The surface this binder covers centres on a β-strand, residues A27 to V31, of a DUF4262 domain-containing protein from Pseudonocardia. The strand continues into a loop carrying Y32, T34 and R37. Around it lie helical patches at T20 and H24, at A61 to E73 and at V105 and H106, along with the N-terminal segment that includes M4.

Target sequence: MCAMCASESYEQVVADLAETVREHGWAVRVVYGTGRRPPWAYTVGLGSSGLPELVVTGLPAERAVDLLNDVAEHVLDAGVAPRPGERAAAALEYVEVAEPDAHLVHAVALYGEGRRAVQVVWADEAGRWPWDPAAGGVQPVLGPRSPDAPPLT

The starting design is a 70-residue minibinder: HYYELPPLEDVRRARRLGEKFFRENPKSIEDGQEFRVILDNGDEFYPRYLLEDGKLVEILVSEAVYPLPR

Structure prediction before any mutation:
């Protein structure tokens, strides 16, 4: 069967996304990694509540989905946007995404340009953050670290 | 009523189908263009084509996942 019959309208894809976001509150889009690019994921739907979308990079799909769903649920329950530099947990820190429209293609398709996004930056099991020179670049950080963030050590 | 991630083999199948579609239609695809791929089991993936100077550099495959019921 030809699964690439997808010259079908992109408008229908966006409409299906909108309906699903309405039904479930938000969706997570997973962009699978390649040999050249780490994976990333982001939420679509938090913008309807006036909140930034959430982004994570460098995690395998299952971990990324679990993390974003947990954070999205928490942020919606609190009704307060994550603040850049804030530690959501001992190993999680928020960073404002500098060019969100370049990374959140389906959020742009659904809501238009200009939506905010906040990345959930994680420290690895050794407590190493991606800003550590020894971290190796596996977690791209999509904006400058907040000057309000606590010291890494 | 909840969504589970597909096996990695299905992601690879979607990427392979995206590669085939590009080979068969190289002049019809623009940089950054995204298509929908629906596998036989109904799973939907979205290959996005990245081109430089008209040559395929990479196919980024994505998928939408929804929160599990509380």
């Amino acid at each position: 069967m030809c699964a690439m019959c997808a010259s079908e309208s992109y408008e229908q894809v966006v409409a299906d996304l909108a309906e699903t976001v309405r039904e479930h509150g938000w969706a997570v889009r997973v962009v699978y990694g390649t040999g050249r690019r780490p994976p990333w994921a982001y939420t679509v739907g938090l913008g309807s509540s006036g909140l930034p979308e959430l982004v994570v990079t460098g995690l395998p799909a299952e971990r990324a989905v679990d993390l974003l769903n947990d954070v999205a649920e928490h942020v919606l329950d609190a009704g307060v946007a994550p603040r850049p530099g804030e530690r959501a947990a001992a190993a999680l820190e928020y960073v404002e995404v500098a060019e969100p429209d370049a990374h959140l293609v389906h959020a742009v398709a659904l809501y238009g340009e200009g939506r905010r996004a906040v990345q959930v930056v994680w420290a690895d099991e050794a407590g190493r953050w991606p800003w550590d020179p020894a971290a190796g670049g596996v977690q791209p950080v999509l904006g400058p670290r907040s000057p309000d963030a606590p010291p890494l050590t | 009523h909840y969504y589970e991630l597909p096996p990695l083999e299905d992601v690879r199948r979607a990427r392979r189908l995206g590669e085939k579609f590009f080979r068969e239609n190289p002049k019809s695809i623009e940089d950054g263009q995204e298509f929908r791929v629906i596998l036989d089991n109904g799973d939907e993936f979205y290959p996005r084509y990245l081109l430089e100077d008209g040559k395929l550099v990479e196919i980024l495959v994505s998928e939408a996942v929804y929160p599990l019921p509380r």

Its third strand lies alongside the target's, with binder V61, V63's starting counterpart E63, and V65 making backbone hydrogen bonds to target Y32, V30 and V28, respectively. All structures and binding outcomes here come from computed models of the interface, not from measurement. Each step edits the working design, the best so far, and is compared with it.

The first step combines F21L, in the binder's first helix, with Y49E, in its second strand. The variant is expected to be a much weaker binder, and no reliable bound pose emerges. Binder F21 rests against target M4, which binder Y49 also grazes. Removing both rings and introducing a charge may spoil a nonpolar seat for the methionine or unsettle the binder's fold, though the two edits cannot be judged separately.

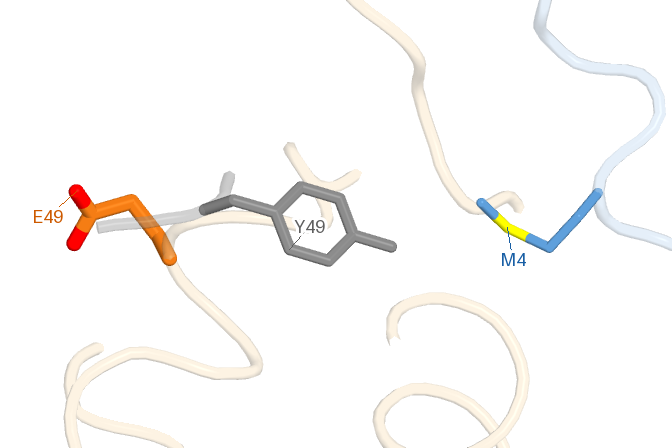
Y49E near target M4, with the variant laid onto the earlier pose; the old side chain is gray, the new one orange and the target's residues blue. Dashes in these pictures mark polar contacts in a single prediction; a bond that most other predictions lack is treated as absent in the text.

The next step alters both ends of the binder with H1W and R70E, and a stronger binder is expected. The histidine has no lasting contact, whereas the broad tryptophan ring lies against target W26 and N69. Position 70 gives up its salt bridges to target E73 and D77, and binder Y3 gains contacts with target E62 and D66. Better packing at the N-terminus plausibly outweighs the lost charge pairs, but neither edit is tested alone. Both enter the working design.

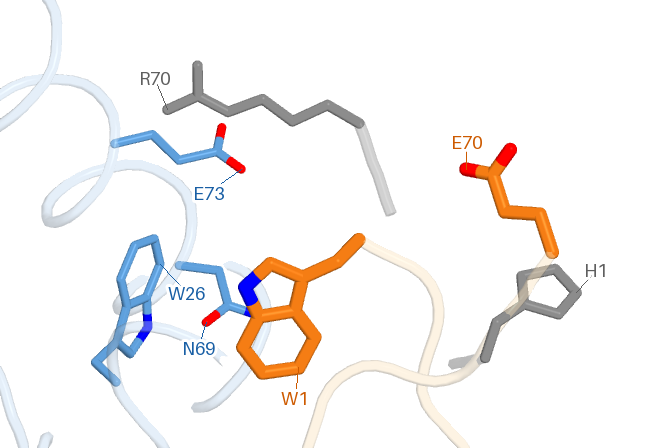
H1W and R70E with target W26, N69 and E73, the old binder laid onto the new pose.

Y3E, in the binder's N-terminal loop, is expected to give a weaker binder. The tyrosine packs against target V65 and D66 and hydrogen-bonds to D66 and the backbone of E62. Glutamate holds none of these contacts and brings a negative charge to an acidic patch. Binder Y2 picks up contacts with target V65 and D66, apparently without making up the loss.

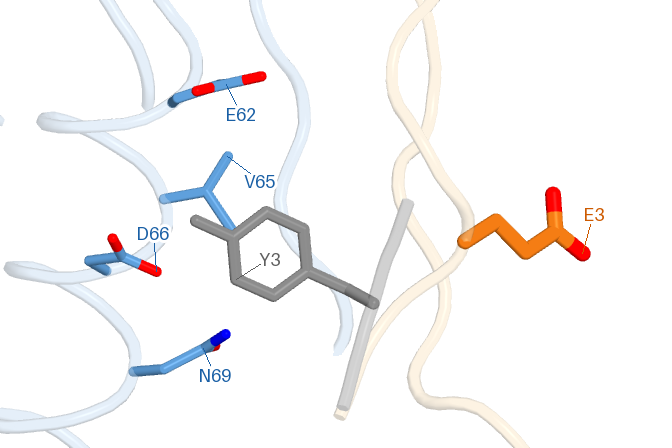
Y3E beside target E62, V65, D66 and N69.

With R48Y, in the second strand, the design is expected to be a weaker binder. Both side chains touch target V105, so the local contacts say little about why. Elsewhere, binder Y3 loses its packing on target D66 and binder Y66 leaves target A27, which may reflect a shift in how the binder sits.

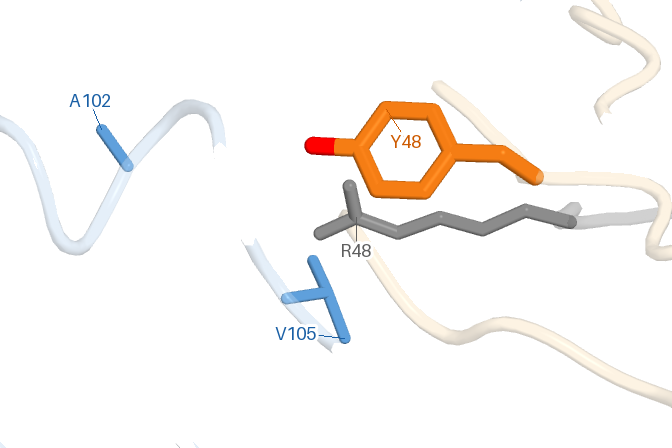
R48Y near target A102 and V105.

E58W, in the third strand, is expected to make a far weaker binder, for which no dependable pose is found. The glutamate hydrogen-bonds to target T34 and forms a salt bridge with target R37, packing against both. Tryptophan cannot supply the negative charge, and its bulk probably fits poorly against this polar loop.

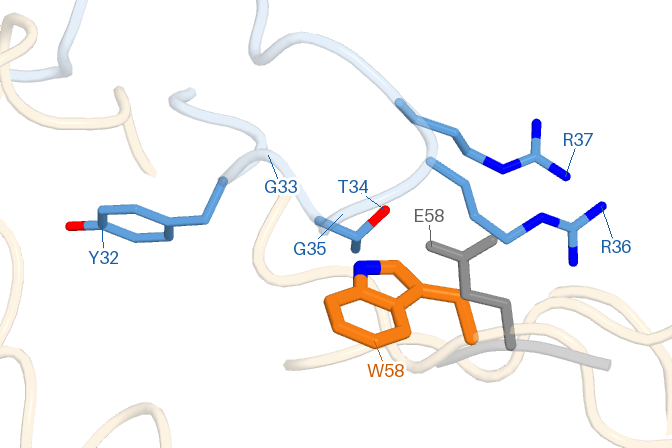
E58W beside target Y32 to R37, with the variant laid onto the earlier pose.

A weaker binder is expected from Y3S. Serine has a hydroxyl but lacks tyrosine's reach, and it makes no steady contact with the target. Binder W1 also comes away from target W26 and N69. Since neutral serine and charged glutamate both lose ground here, the likely common cause is the missing ring, which both packs on the helix and holds its hydroxyl out toward it.

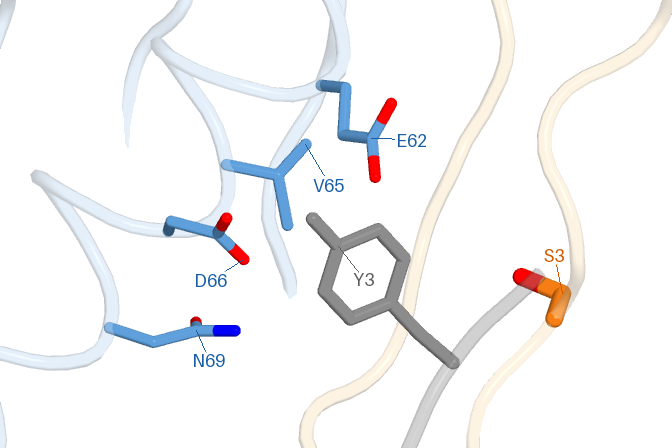
Y3S beside target E62, V65, D66 and N69.

The binder edit V65F, in the third strand, leads to what is expected to be a weaker binder. Phenylalanine keeps the backbone bond to target V28 and the contact with the target's own V65, and it also reaches target V30. Binder Y3, however, stops packing against target D66. The larger ring may crowd a space that valine already fills adequately.

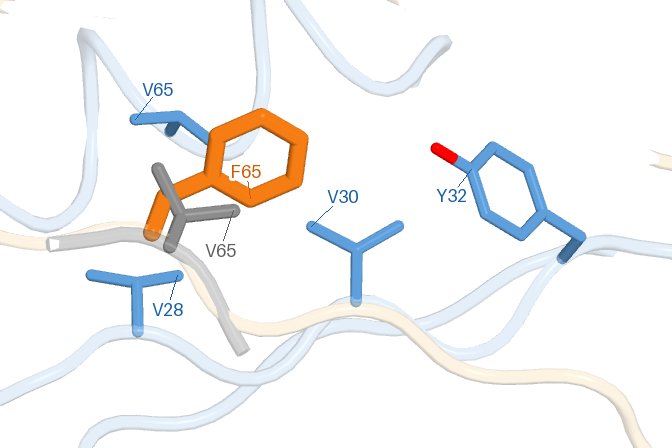
Binder V65F among target V28, V30, Y32 and V65.

E63V, in the same strand, is expected to produce a much stronger binder. The backbone bond to target V30 remains, while a hydrogen bond to target Y32 gives way to packing against that tyrosine. Binder L8 now meets Y32 as well. Valine's branched side chain favors a β-strand, and it probably completes a nonpolar cluster where a charge is costly to bury. The working design takes on V63.

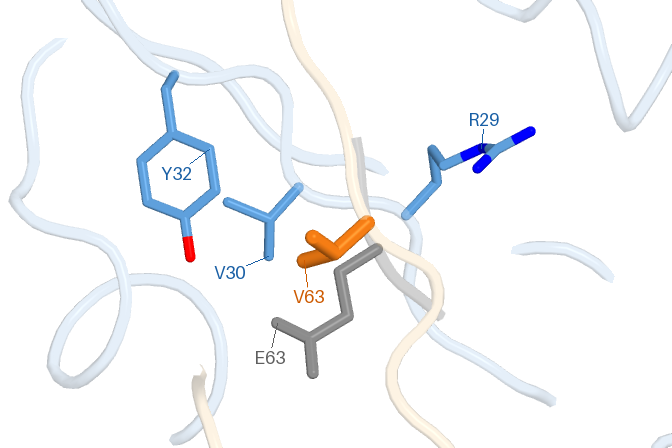
E63V next to target R29, V30 and Y32.

After Y66Q, in the loop following the third strand, the variant is expected to be a weaker binder. The tyrosine lies against target T20 and A27, where helix and strand meet. Glutamine makes no lasting contact, and binder Y46 and S62 lose their packing on target R29. This spot seems to suit a broad ring better than a flexible polar chain.

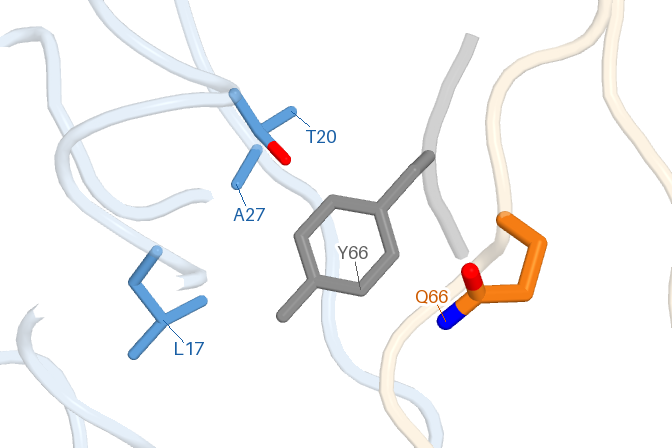
Y66Q near target L17, T20 and A27.

Pairing R48W in the second strand with V61I in the third is expected to yield a weaker binder. In the working design, binder R48 only brushes target A102 and V105, while the tryptophan reaches target W40. Isoleucine preserves the backbone bond to target Y32. Binder F21 and V37 lose touch with target M1, but the contacts offer no clear explanation, and either edit could be responsible.

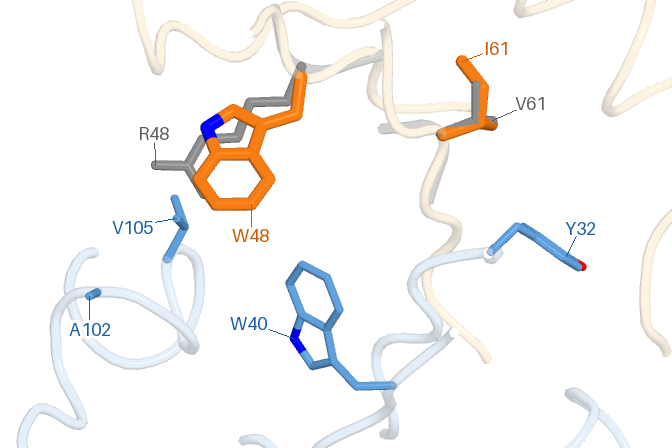
V61I and R48W with target Y32, W40, A102 and V105.

P6W and F35L, both in binder loops, together give what is expected to be a far weaker binder. Position 6 merely skims target Y32 before and after, and position 35 loses a faint contact with target A3. More telling may be the loss of binder Y3's bond to the target E62 backbone and of binder L5's packing on target A61. Proline's rigidity might hold this loop in place, although the effect of F35L cannot be separated out.

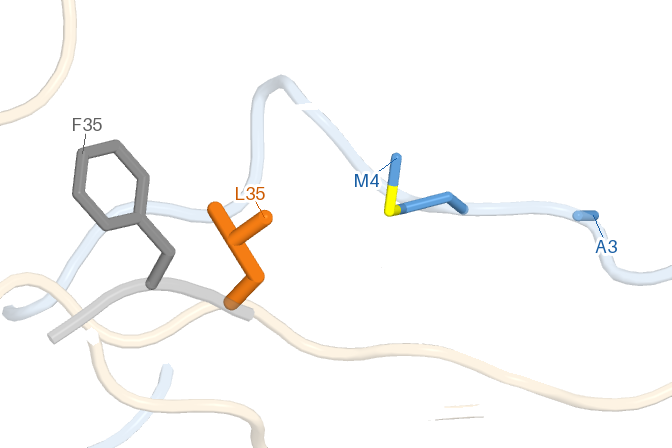
F35L near target A3 and M4.

V63M, in the third strand, is expected to make the design a weaker binder. Methionine retains the backbone bond to target V30 and the packing on Y32, and adds side-chain contact with V30. Being nonpolar is therefore not the whole requirement. Glutamate and methionine are both longer and more flexible than valine, which suggests that this position prefers a compact, branched side chain.

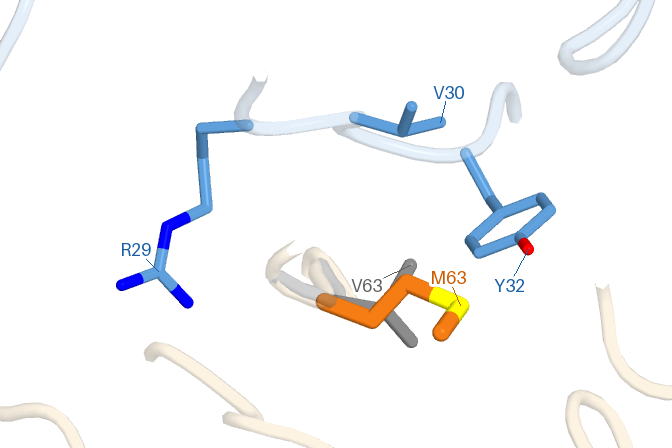
V63M next to target R29, V30 and Y32.

With P67R, in the binder's C-terminal loop, a stronger binder is expected. Proline simply rests on target H24. Arginine hydrogen-bonds to H24 through its own backbone, bonds to the backbone of H24 as well, and packs against target W26, which binder W1 releases. Unlike proline, arginine has both a backbone NH and side-chain donors, a likely advantage at the end of this helix. Binder F21 and V37 also shift from target M1 to M4. R67 stays in the working design.

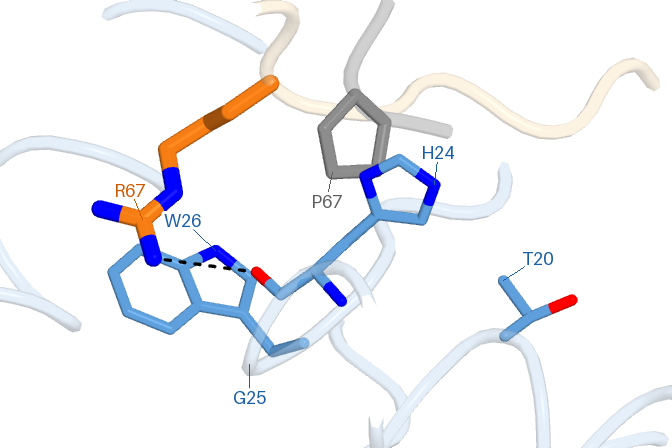
P67R beside target T20, H24, G25 and W26.

The neighboring loop edits E34R and F35M are expected to result in a weaker binder. Position 34 trades a hydrogen bond to target H106 for contact with target Y10. Position 35 moves from target M4 and A6 to M1, C2 and A3, and binder F21 and V37 also leave M4. Breaking up the cluster around M4 could account for the result, as could the charge reversal.

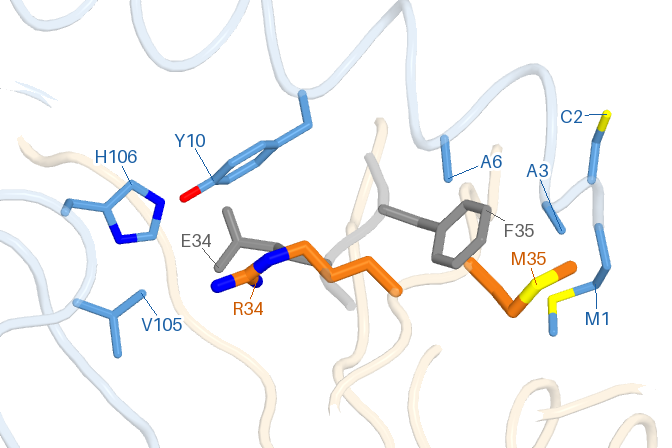
F35M and E34R with target M1, C2, A3, A6, Y10, V105 and H106.

S62E, in the third strand, is expected to give a weaker binder. Serine hydrogen-bonds to target R29 and packs against R29 and V31. Glutamate looks richer locally, with a salt bridge to R29 and hydrogen bonds to target Y42 and H106. Yet binder E58 loses its salt bridge to target R37, and binder Y66 leaves target T20 and A27. Fitting a longer side chain in the middle of the strand may loosen the contacts at both ends.

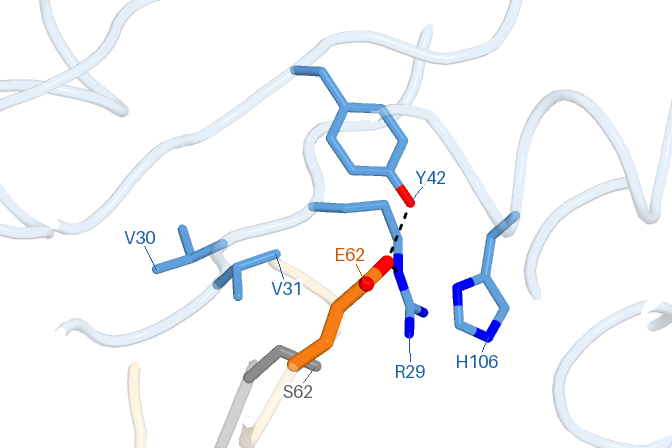
S62E among target R29, V30, V31, Y42 and H106.

A much weaker binder is expected when L60P is made in that strand. Leucine packs against target R37 and W40, whereas proline only grazes target V31, Y32 and T34. Proline also restricts the backbone and lacks an amide hydrogen, so it probably distorts the strand just before binder V61 pairs with the target.

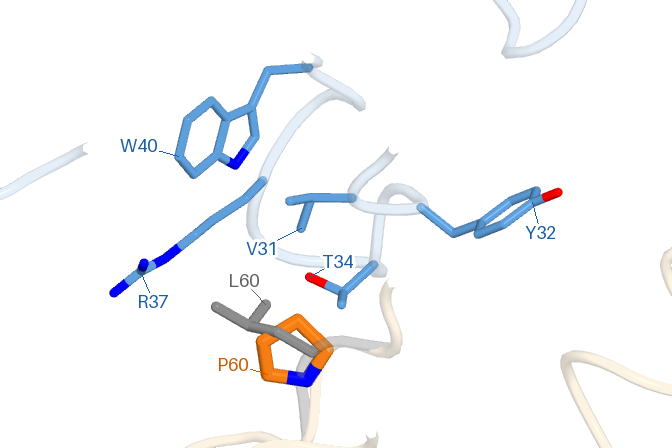
L60P near target V31, Y32, T34, R37 and W40.

Combining R15I in the first helix with R36Y in a binder loop is expected to make a far weaker binder. Isoleucine packs on target T34, which the arginine only skims. Position 36 loses its backbone pairing with target C5 and touches target S9 instead. Along the third strand, binder E58, L60 and S62 lose packing on target R37, W40 and R29, respectively. The damage appears to spread through the interface, and it cannot be assigned to one edit.

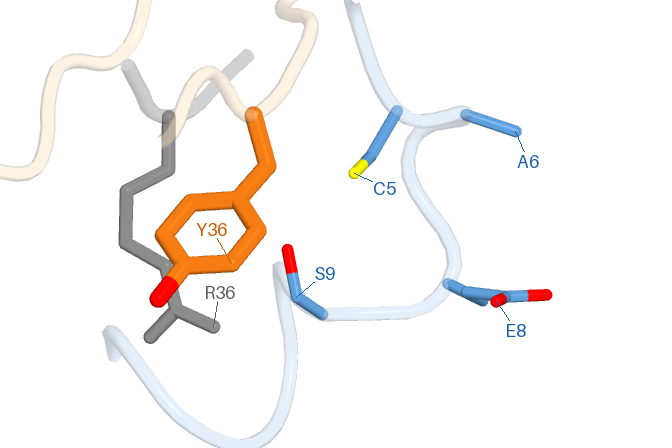
R36Y near target C5, A6, E8 and S9.

The best design overall carries H1W, R70E, E63V and P67R. It is expected to be a much stronger binder than the starting design, and its interface is predicted with confidence.

Final sequence: WYYELPPLEDVRRARRLGEKFFRENPKSIEDGQEFRVILDNGDEFYPRYLLEDGKLVEILVSVAVYRLPE

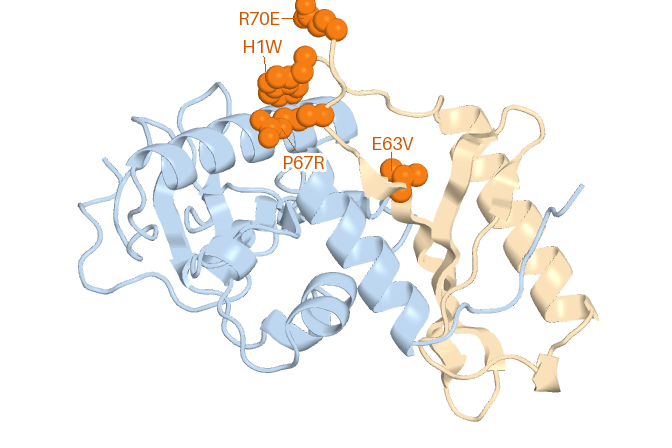
The final complex, with the target pale blue, the binder pale orange and the side chains that differ from the start as orange spheres.

For this target, the predictions favor a binder strand that pairs with the backbone of target V28, V30 and Y32 and carries compact side chains along the paired stretch: serine at binder position 62 and valine at 63 and 65. At one end, they favor binder E58 facing target T34 and R37, with leucine at 60 against R37 and W40. At the other, they favor tyrosine at 66 over target T20 and A27, and arginine at 67 bonding to target H24. On the flanks, binder Y3 supplies a ring and a hydroxyl for the target helix at E62 to D66. Binder W1 near target N69 and the nonpolar cluster of binder F21, F35 and V37 around target M4 also appear useful, though the evidence for positions 1, 21 and 35 comes only from paired edits, and V37 is never varied.

The predictions disfavor proline in the pairing strand, longer or bulkier side chains at binder positions 62, 63 and 65, loss of the acid at 58 or of the tyrosines at 3 and 66, and an aromatic replacement for R48. An edit that adds contacts locally can still lower predicted binding, so each needs to be judged across the whole interface.